# Substitutions in a minibinder against a bacterial sugar phosphate isomerase/epimerase

The target is a bacterial sugar phosphate isomerase/epimerase.

Target sequence: MMVGYHAHTQALPTTWDEACAQSPYNGINLDLGHYTAAGNKDQIEFVKKHHDRITSMHLKDRKNKEHGEANTPWGEGDTPLKEVLQLMKKEGYKFPATIEVEYPIPDGSDSVKEVGKCLAYAKAALA

Starting binder sequence: QRINVEKDEEFPFIIFDVEDTDAERVYVVLIDKDGRRYLLELHYVPPLEFYQVVIFFGVEGVRYYFLDEYGNRLN

Predicted starting complex, target first:
């Protein structure tokens, strides 16, 4: 079983290269929102290149570096969530992708309701 | 401890809903149709204790582990 290495908002396209080269048991824990907020624009190409080494993906929507990096409700940020989900379905990528809510919970909502909104977004993307 | 696992009939969604547990941490091992294993830690999400929605194409099996604060397996 491969162990996924995390990176935060300092992630680069090459961040995992050395770890992955050192052992077949080293893998990538990819937070798609953090990767976007770090200023990267190659999310689709990164996932295509590294899909066999990704052990898990965290799905968050964040604004990119130029737009202030905020966590947002899904659809309001710069993270290509729809495009990545559609790529995974098209290519048959088997790594798990977890819905994560880290944006401020709106008045009259809660974490479970917000996860439900994210799930509805993902369902629409994969329809 | 109790874990409710719901799979969507139309989409590759798995919902983990863990209630009534003394566990400090809950881990899930997902198994795909090729036998490859993926380790996930479930997040604590109030008012539920542990709750997570995972998109996972081709689910074949699920294993789960409840751990106390010392890392001892409870199940």
């Amino acid at each position: 079983m491969m162990v996924g290495y995390h990176a935060h908002t300092q992630a680069l396209p090459t961040t995992w290269d050395e770890a992955c080269a050192q052992s077949p048991y080293n893998g990538i824990n990819l937070d798609l929102g953090h990767y976007t907020a770090a200023g990267n624009k190659d999310q689709i190409e990164f996932v295509k290149k590294h899909h066999d080494r990704i052990t898990s993906m965290h799905l968050k929507d964040r604004k990119n570096k130029e737009h202030g990096e905020a966590n947002t409700p899904w659809g309001e940020g710069d993270t290509p969530l729809k495009e990545v989900l559609q790529l995974m379905k098209k290519e048959g990528y088997k790594f798990p992708a977890t819905i994560e809510v880290e944006y401020p919970i709106p008045d009259g909502s809660d974490s479970v309701k917000e996860v439900g909104k994210c799930l509805a977004y993902a369902k629409a993307a994969l329809a | 401890q109790r874990i409710n696992v719901e799979k969507d009939e139309e989409f590759p969604f798995i919902i983990f809903d863990v209630e009534d547990t003394d566990a400090e941490r809950v881990y899930v091992v997902l198994i795909d149709k090729d036998g490859r294993r993926y380790l996930l830690e479930l997040h604590y999400v109030p008012p539920l204790e542990f709750y997570q929605v995972v998109i996972f194409f081709g689910v074949e099996g699920v294993r789960y582990y409840f751990l106390d604060e010392y890392g001892n397996r409870l199940n």

All structures and binding effects described here are predictions, and none has been measured.

## Valine 53 to threonine

What does a hydroxyl group do at this position in binder strand 6? Computed binding barely moves, so the starting design remains the reference. Threonine keeps valine's backbone hydrogen bond to target Ile99 and its packing on Ile99 and Leu119, but loses Val115. Their similar branched shapes may explain the tolerance.

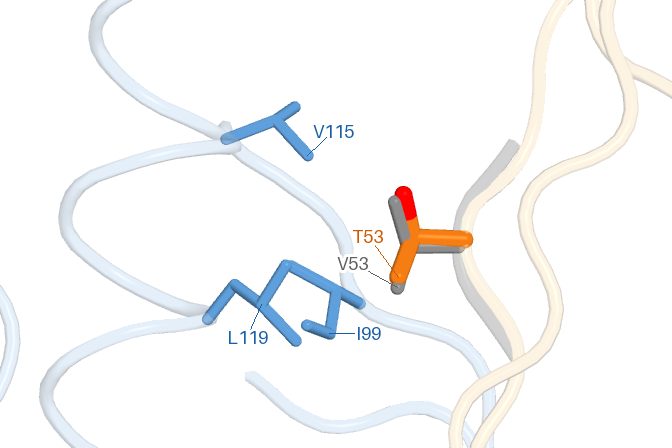
Valine 53 to threonine, with the old side chain gray, the new one orange, and target Ile99, Val115 and Leu119 blue. Here and below, any dashes link polar atoms that lie close in one sampled model; only those that persist from model to model count as bonds in the text.

## Leucine 39 to glutamate

How does a negative charge fare here in strand 4? The mutant ranks about level with the reference and is set aside. Both side chains lie against target Met1, which suggests that this contact does not require a hydrophobic residue.

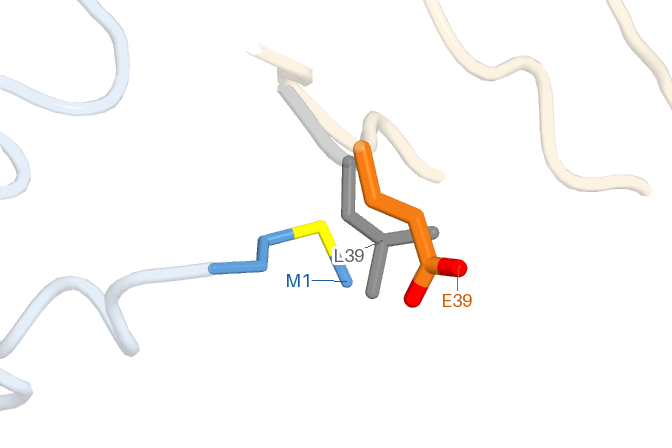
Leucine 39 to glutamate, beside target Met1.

## Tyrosine 38 to leucine and phenylalanine 56 to methionine

What follows when strands 4 and 6 each exchange a ring for a nonaromatic side chain? The pair comes out behind in the prediction and is dropped. Both positions still touch target Pro96, but position 38 loses Thr55 and Phe95, and position 56 loses Lys94. Broad rings may cover this target loop better, though neither substitution is isolated.

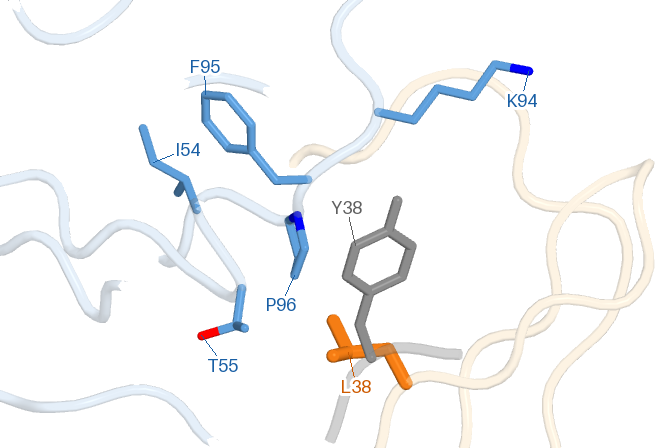
Tyrosine 38 to leucine, near target Thr55, Phe95 and Pro96.

## Proline 47 to glutamate and valine 59 to aspartate

What do two acidic residues do in the binder's loops? They are predicted to improve binding, and this mutant becomes the reference. Neither original residue has a steady target contact; Glu47 only grazes target Ser111, and Asp59 has no steady partner. Elsewhere, binder Leu40 and Val53 gain target Thr98 and binder Val45 gains target Val112, while some other contacts lapse. The local contacts do not explain the gain.

In models of this new reference, strand 6 is shifted by one residue. Binder Val54 and Phe56 now make the backbone hydrogen bonds to target Ile99 and Ala97, replacing binder Val53 and Ile55.

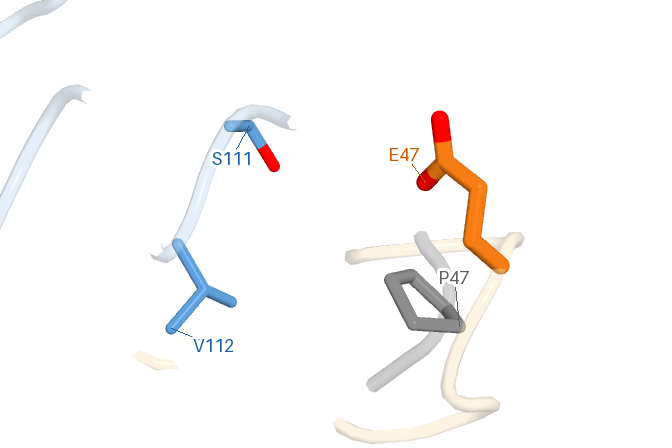
Proline 47 to glutamate, near target Ser111 and Val112.

## Phenylalanine 56 to methionine

How does this strand 6 substitution behave alone? The calculation shows no clear preference, and phenylalanine stays. Its ring now sits among target Leu85, Met88, Lys89 and Leu126. Methionine loses Leu85 but keeps the others and the backbone bond to Ala97, so a flexible hydrophobic chain seems an adequate replacement.

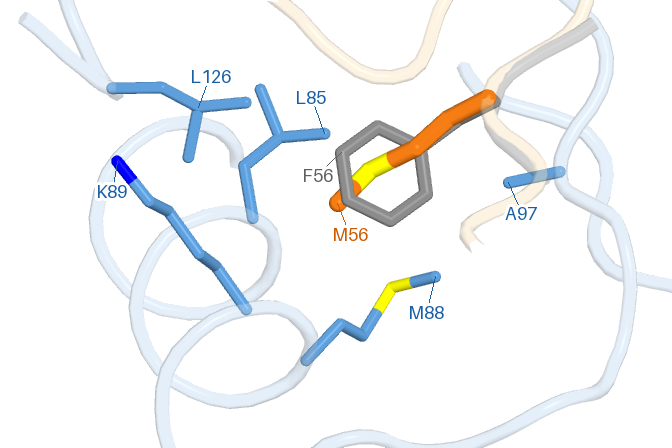
Phenylalanine 56 to methionine, among target Leu85, Met88, Lys89, Ala97 and Leu126.

## Arginine 36 to leucine and tyrosine 38 to arginine

What if a positive charge moves two places along strand 4? Computed binding goes down sharply, and the reference stands. Binder Leu36 rests on target Met2, which arginine only brushed. Binder Arg38 retains target Phe95 and Pro96 and adds a hydrogen bond to the Thr55 backbone. These contacts do not account for the drop, though placing a charge against a nonpolar patch could be costly.

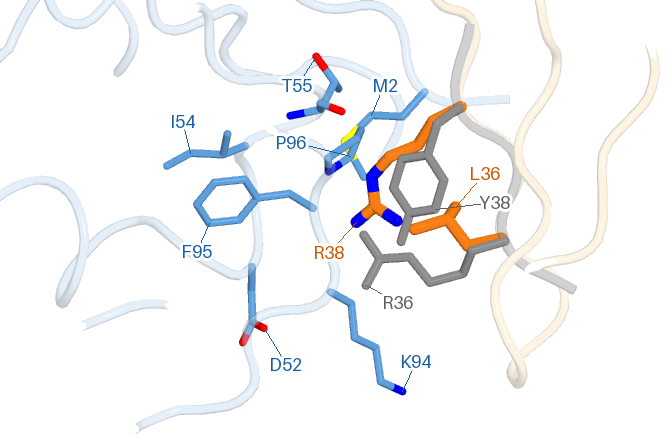
Arginine 36 to leucine and tyrosine 38 to arginine, near target Met2, Asp52, Thr55, Phe95 and Pro96.

## Phenylalanine 11 to tryptophan and leucine 40 to tryptophan

How do tryptophans fare in a loop and in strand 4? The mutant ranks far lower and is discarded. Binder Trp11 touches target Lys123, Leu126 and Ala127, as phenylalanine does. Binder Trp40 reaches beyond target Pro96 and Thr98 to Ser56, Met57 and His58, while binder His43 loses its hydrogen bond to target Glu100. Crowding at position 40 is plausible, but Trp11 may contribute too.

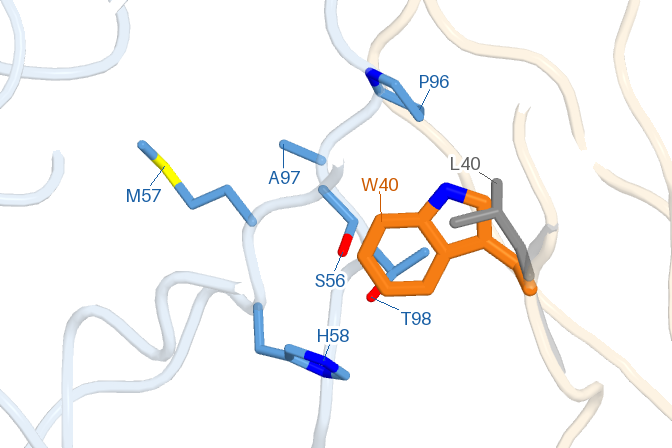
Leucine 40 to tryptophan, against target Ser56, Met57, His58, Pro96 and Thr98.

## Valine 54 to alanine

What does a smaller side chain do in the middle of strand 6? Predicted binding is essentially unchanged, and valine is retained. Alanine gives up target Val115 and Leu119 but still touches Ile99 and hydrogen-bonds to its backbone. The strand pairing may matter more here than side-chain reach.

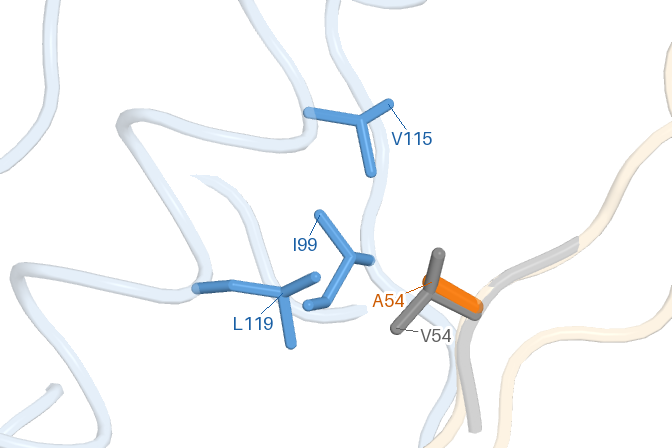
Valine 54 to alanine, facing target Ile99, Val115 and Leu119.

## Histidine 43 to aspartate and phenylalanine 56 to methionine

What happens when an acid in strand 5 accompanies methionine in strand 6? The ranking hardly changes, and neither is kept. Binder Asp43 replaces a hydrogen bond to target Glu100 with a nearby like charge, while binder Met56 again loses target Leu85. Any repulsion between the acids appears small in this combination.

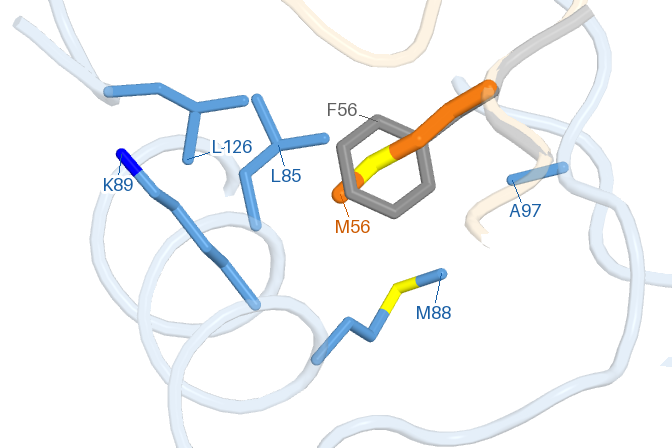
Phenylalanine 56 to methionine, with target Leu85, Met88, Lys89, Ala97 and Leu126.

## Glycine 58 to leucine

What does adding a side chain do in the loop after strand 6? This mutant comes out ahead in the prediction and becomes the reference. Glycine has no steady target contact, whereas leucine lies against target Lys89 and Gly92, where a helix gives way to a loop. Lysine has a long hydrocarbon stem, so the gain plausibly comes from added nonpolar packing, with no contacts lost elsewhere.

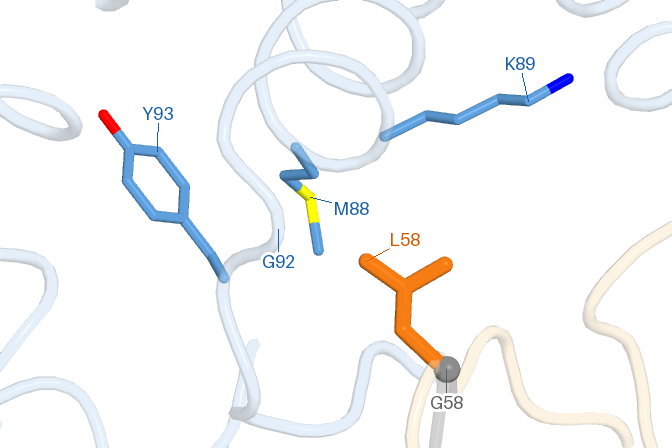
Glycine 58 to leucine, beside target Met88, Lys89, Gly92 and Tyr93.

## Glutamate 47 to threonine

How does a shorter, neutral residue fare in this loop? Computed binding holds steady, and glutamate stays. Glutamate only skims target Asp110 and Ser111, and threonine makes no lasting contact. The earlier gain therefore seems not to depend on glutamate specifically.

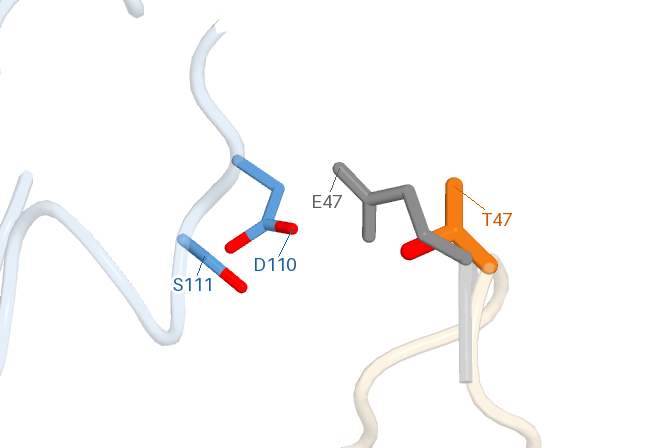
Glutamate 47 to threonine, near target Asp110 and Ser111.

## Phenylalanine 56 to aspartate

What if this strand 6 ring becomes a small acid? The substitution is strongly disfavored by the calculation and is dropped. The backbone bond to target Ala97 survives, but packing on Leu85, Met88, Lys89 and Leu126 disappears. Since methionine is tolerated, the pocket probably needs hydrophobic bulk, which a short, charged side chain cannot supply.

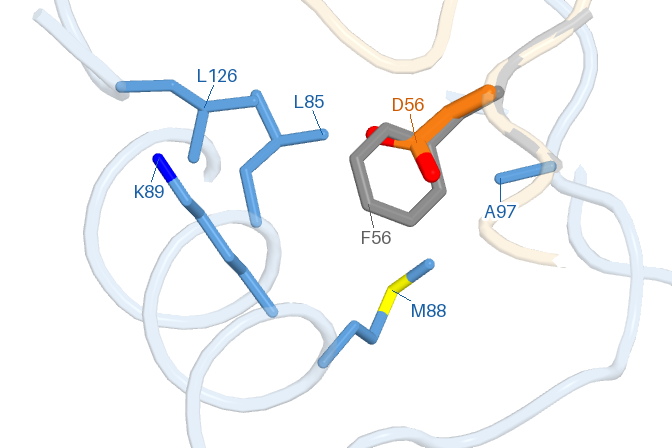
Phenylalanine 56 to aspartate, among target Leu85, Met88, Lys89, Ala97 and Leu126.

## Histidine 43 to asparagine and glutamine 52 to leucine

What comes of an amide in strand 5 and a hydrophobic residue in strand 6? The mutant roughly ties with the reference and is not adopted. Asparagine preserves the hydrogen bond to target Glu100, and leucine settles on target Val115, which glutamine hardly reaches. Binder Leu48 loses target Val112, however, so gains and losses may cancel.

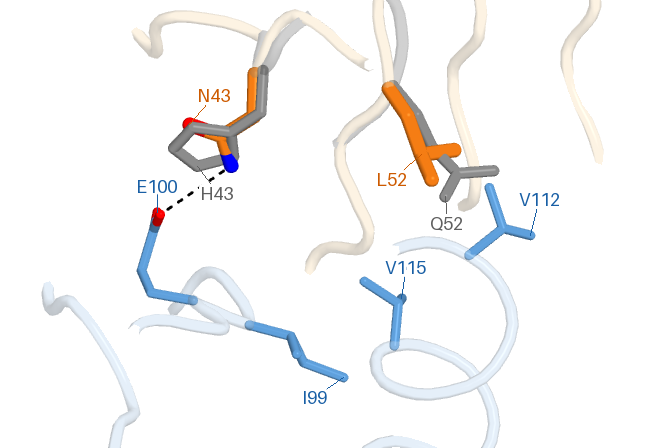
Histidine 43 to asparagine and glutamine 52 to leucine, near target Ile99, Glu100, Val112 and Val115.

## Phenylalanine 13 to tryptophan and leucine 39 to valine

How does a larger ring in strand 2 combine with a shorter chain in strand 4? The prediction is much the same, so the reference stays. Tryptophan keeps target Leu119, Ala122, Lys123 and Leu126 and adds Ile99, while valine loses a faint contact with target Met1. Binder Asp8 and Phe11 both lose target Lys123, perhaps offsetting the added packing.

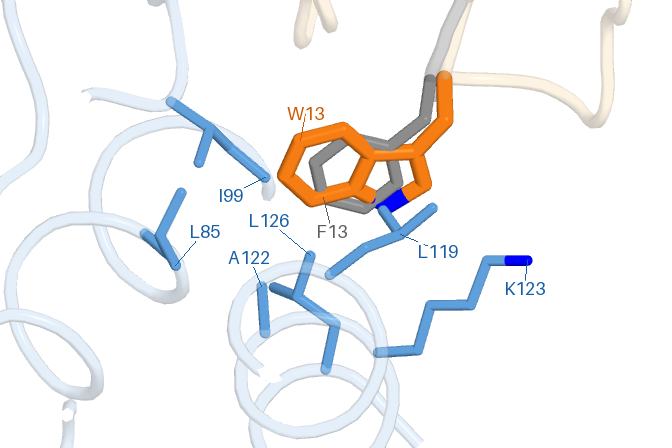
Phenylalanine 13 to tryptophan, against target Ile99, Leu119, Ala122, Lys123 and Leu126.

## Arginine 36 to lysine and valine 45 to alanine

What do smaller side chains do in strands 4 and 5? They leave computed binding about where it was and are not carried forward. Arginine's hydrogen bond to the target Asp52 backbone and valine's packing on target Val112 both fade to glancing contacts. Neither seems essential, though new hydrogen bonds from binder Glu47 to target Ser111 may compensate.

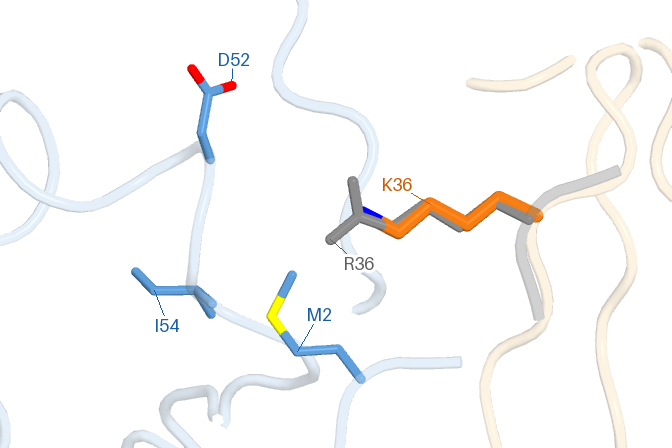
Arginine 36 to lysine, near target Met2, Asp52 and Ile54.

## Arginine 36 to glutamate and tyrosine 38 to glutamate

How does strand 4 fare with two acids? The pair is predicted to impair binding severely and is discarded. Position 36 switches its hydrogen bond from the backbone of target Asp52 to that of Met1, and position 38 leaves target Phe95 and Pro96 for Thr55. Binder Phe13 also loses target Ala122 and Leu126. Uncovering nonpolar surface is a likely cost, but the two substitutions cannot be separated.

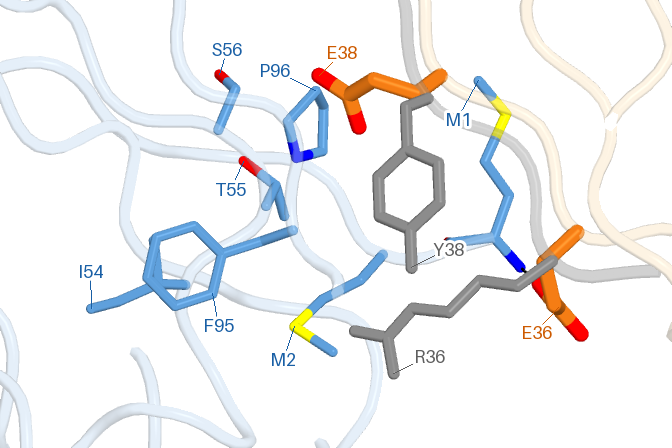
Arginine 36 to glutamate and tyrosine 38 to glutamate, near target Met1, Thr55, Phe95 and Pro96.

## Histidine 43 to aspartate

What does this strand 5 acid do on its own? It ranks alongside the reference, which keeps histidine. The hydrogen bond to target Glu100 again gives way to neighboring negative charges. With asparagine also tolerated in an earlier pair, this position appears to contribute little.

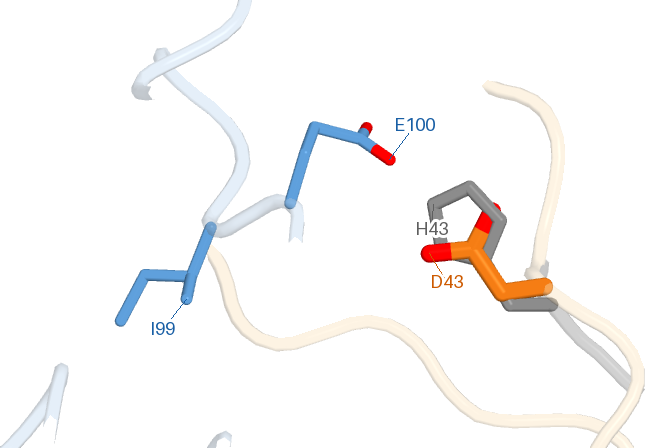
Histidine 43 to aspartate, beside target Ile99 and Glu100.

## Tyrosine 38 to asparagine and phenylalanine 56 to methionine

What if a small amide in strand 4 joins methionine in strand 6? The mutant falls far behind in the prediction and is dropped. Binder Asn38 keeps target Pro96 but loses Phe95, and binder Met56 leaves its pocket for target Ala97 and Ile99. Methionine alone was neutral in an earlier reference, which points toward the loss of tyrosine or the combination.

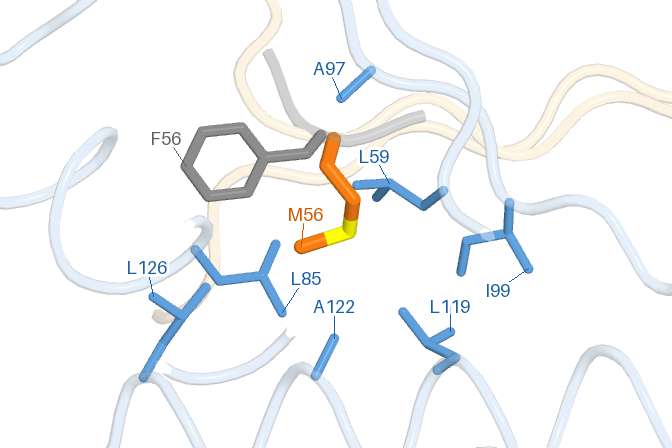
Phenylalanine 56 to methionine, near target Leu85, Ala97, Ile99 and Leu126.

## Leucine 40 to valine

How does a shorter branched residue fare here in strand 4? The calculation rates it about equal, and leucine stays. Valine keeps target Pro96 and loses Thr98. Together with the tryptophan mutant, this suggests that the site accepts trimming more readily than added bulk.

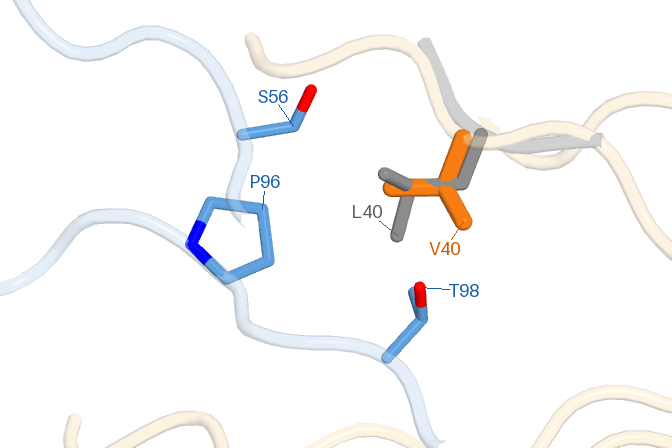
Leucine 40 to valine, near target Ser56, Pro96 and Thr98.

## The final design and what the target wants

The best design carries proline 47 to glutamate, glycine 58 to leucine and valine 59 to aspartate. It ranks far higher than the start, and its interface is predicted with confidence.

Final sequence: QRINVEKDEEFPFIIFDVEDTDAERVYVVLIDKDGRRYLLELHYVPELEFYQVVIFFLDEGVRYYFLDEYGNRLN

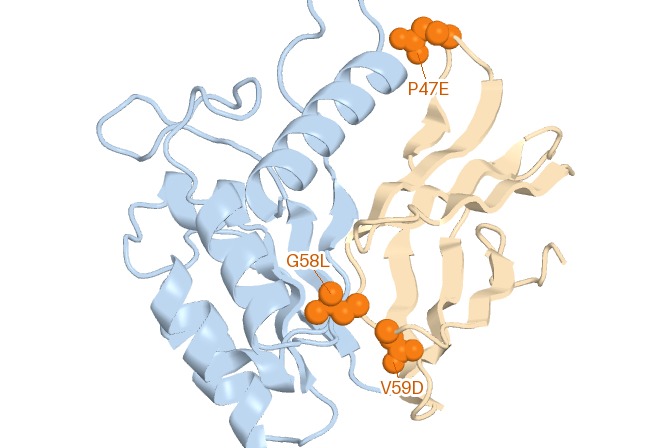
The final complex, with the target pale blue, the binder pale orange, and side chains that differ from the start as orange spheres.

The predictions favor a binder strand that pairs with the backbone of target Ala97 and Ile99, surrounded by hydrophobic packing. Binder position 56 needs a large nonpolar side chain, phenylalanine or methionine, against target Met88, Lys89 and Leu126. Leucine at binder position 58 extends that patch and is the only single substitution here predicted to improve binding.

The calculation also favors keeping binder Tyr38 over target Phe95 and Pro96: every mutant replacing it ranks lower, although each carries a second substitution. Leucine or valine suits binder position 40. Aromatic residues at binder positions 11 and 13 cover the target helix around Lys123 and Leu126, though nonaromatic alternatives are untested.

The predictions argue against aspartate at position 56 and, less certainly, against charged or smaller residues at 38 and tryptophan at 40. Binder positions 39, 43 and 47 are more forgiving, and an extra contact does not by itself mean better computed binding.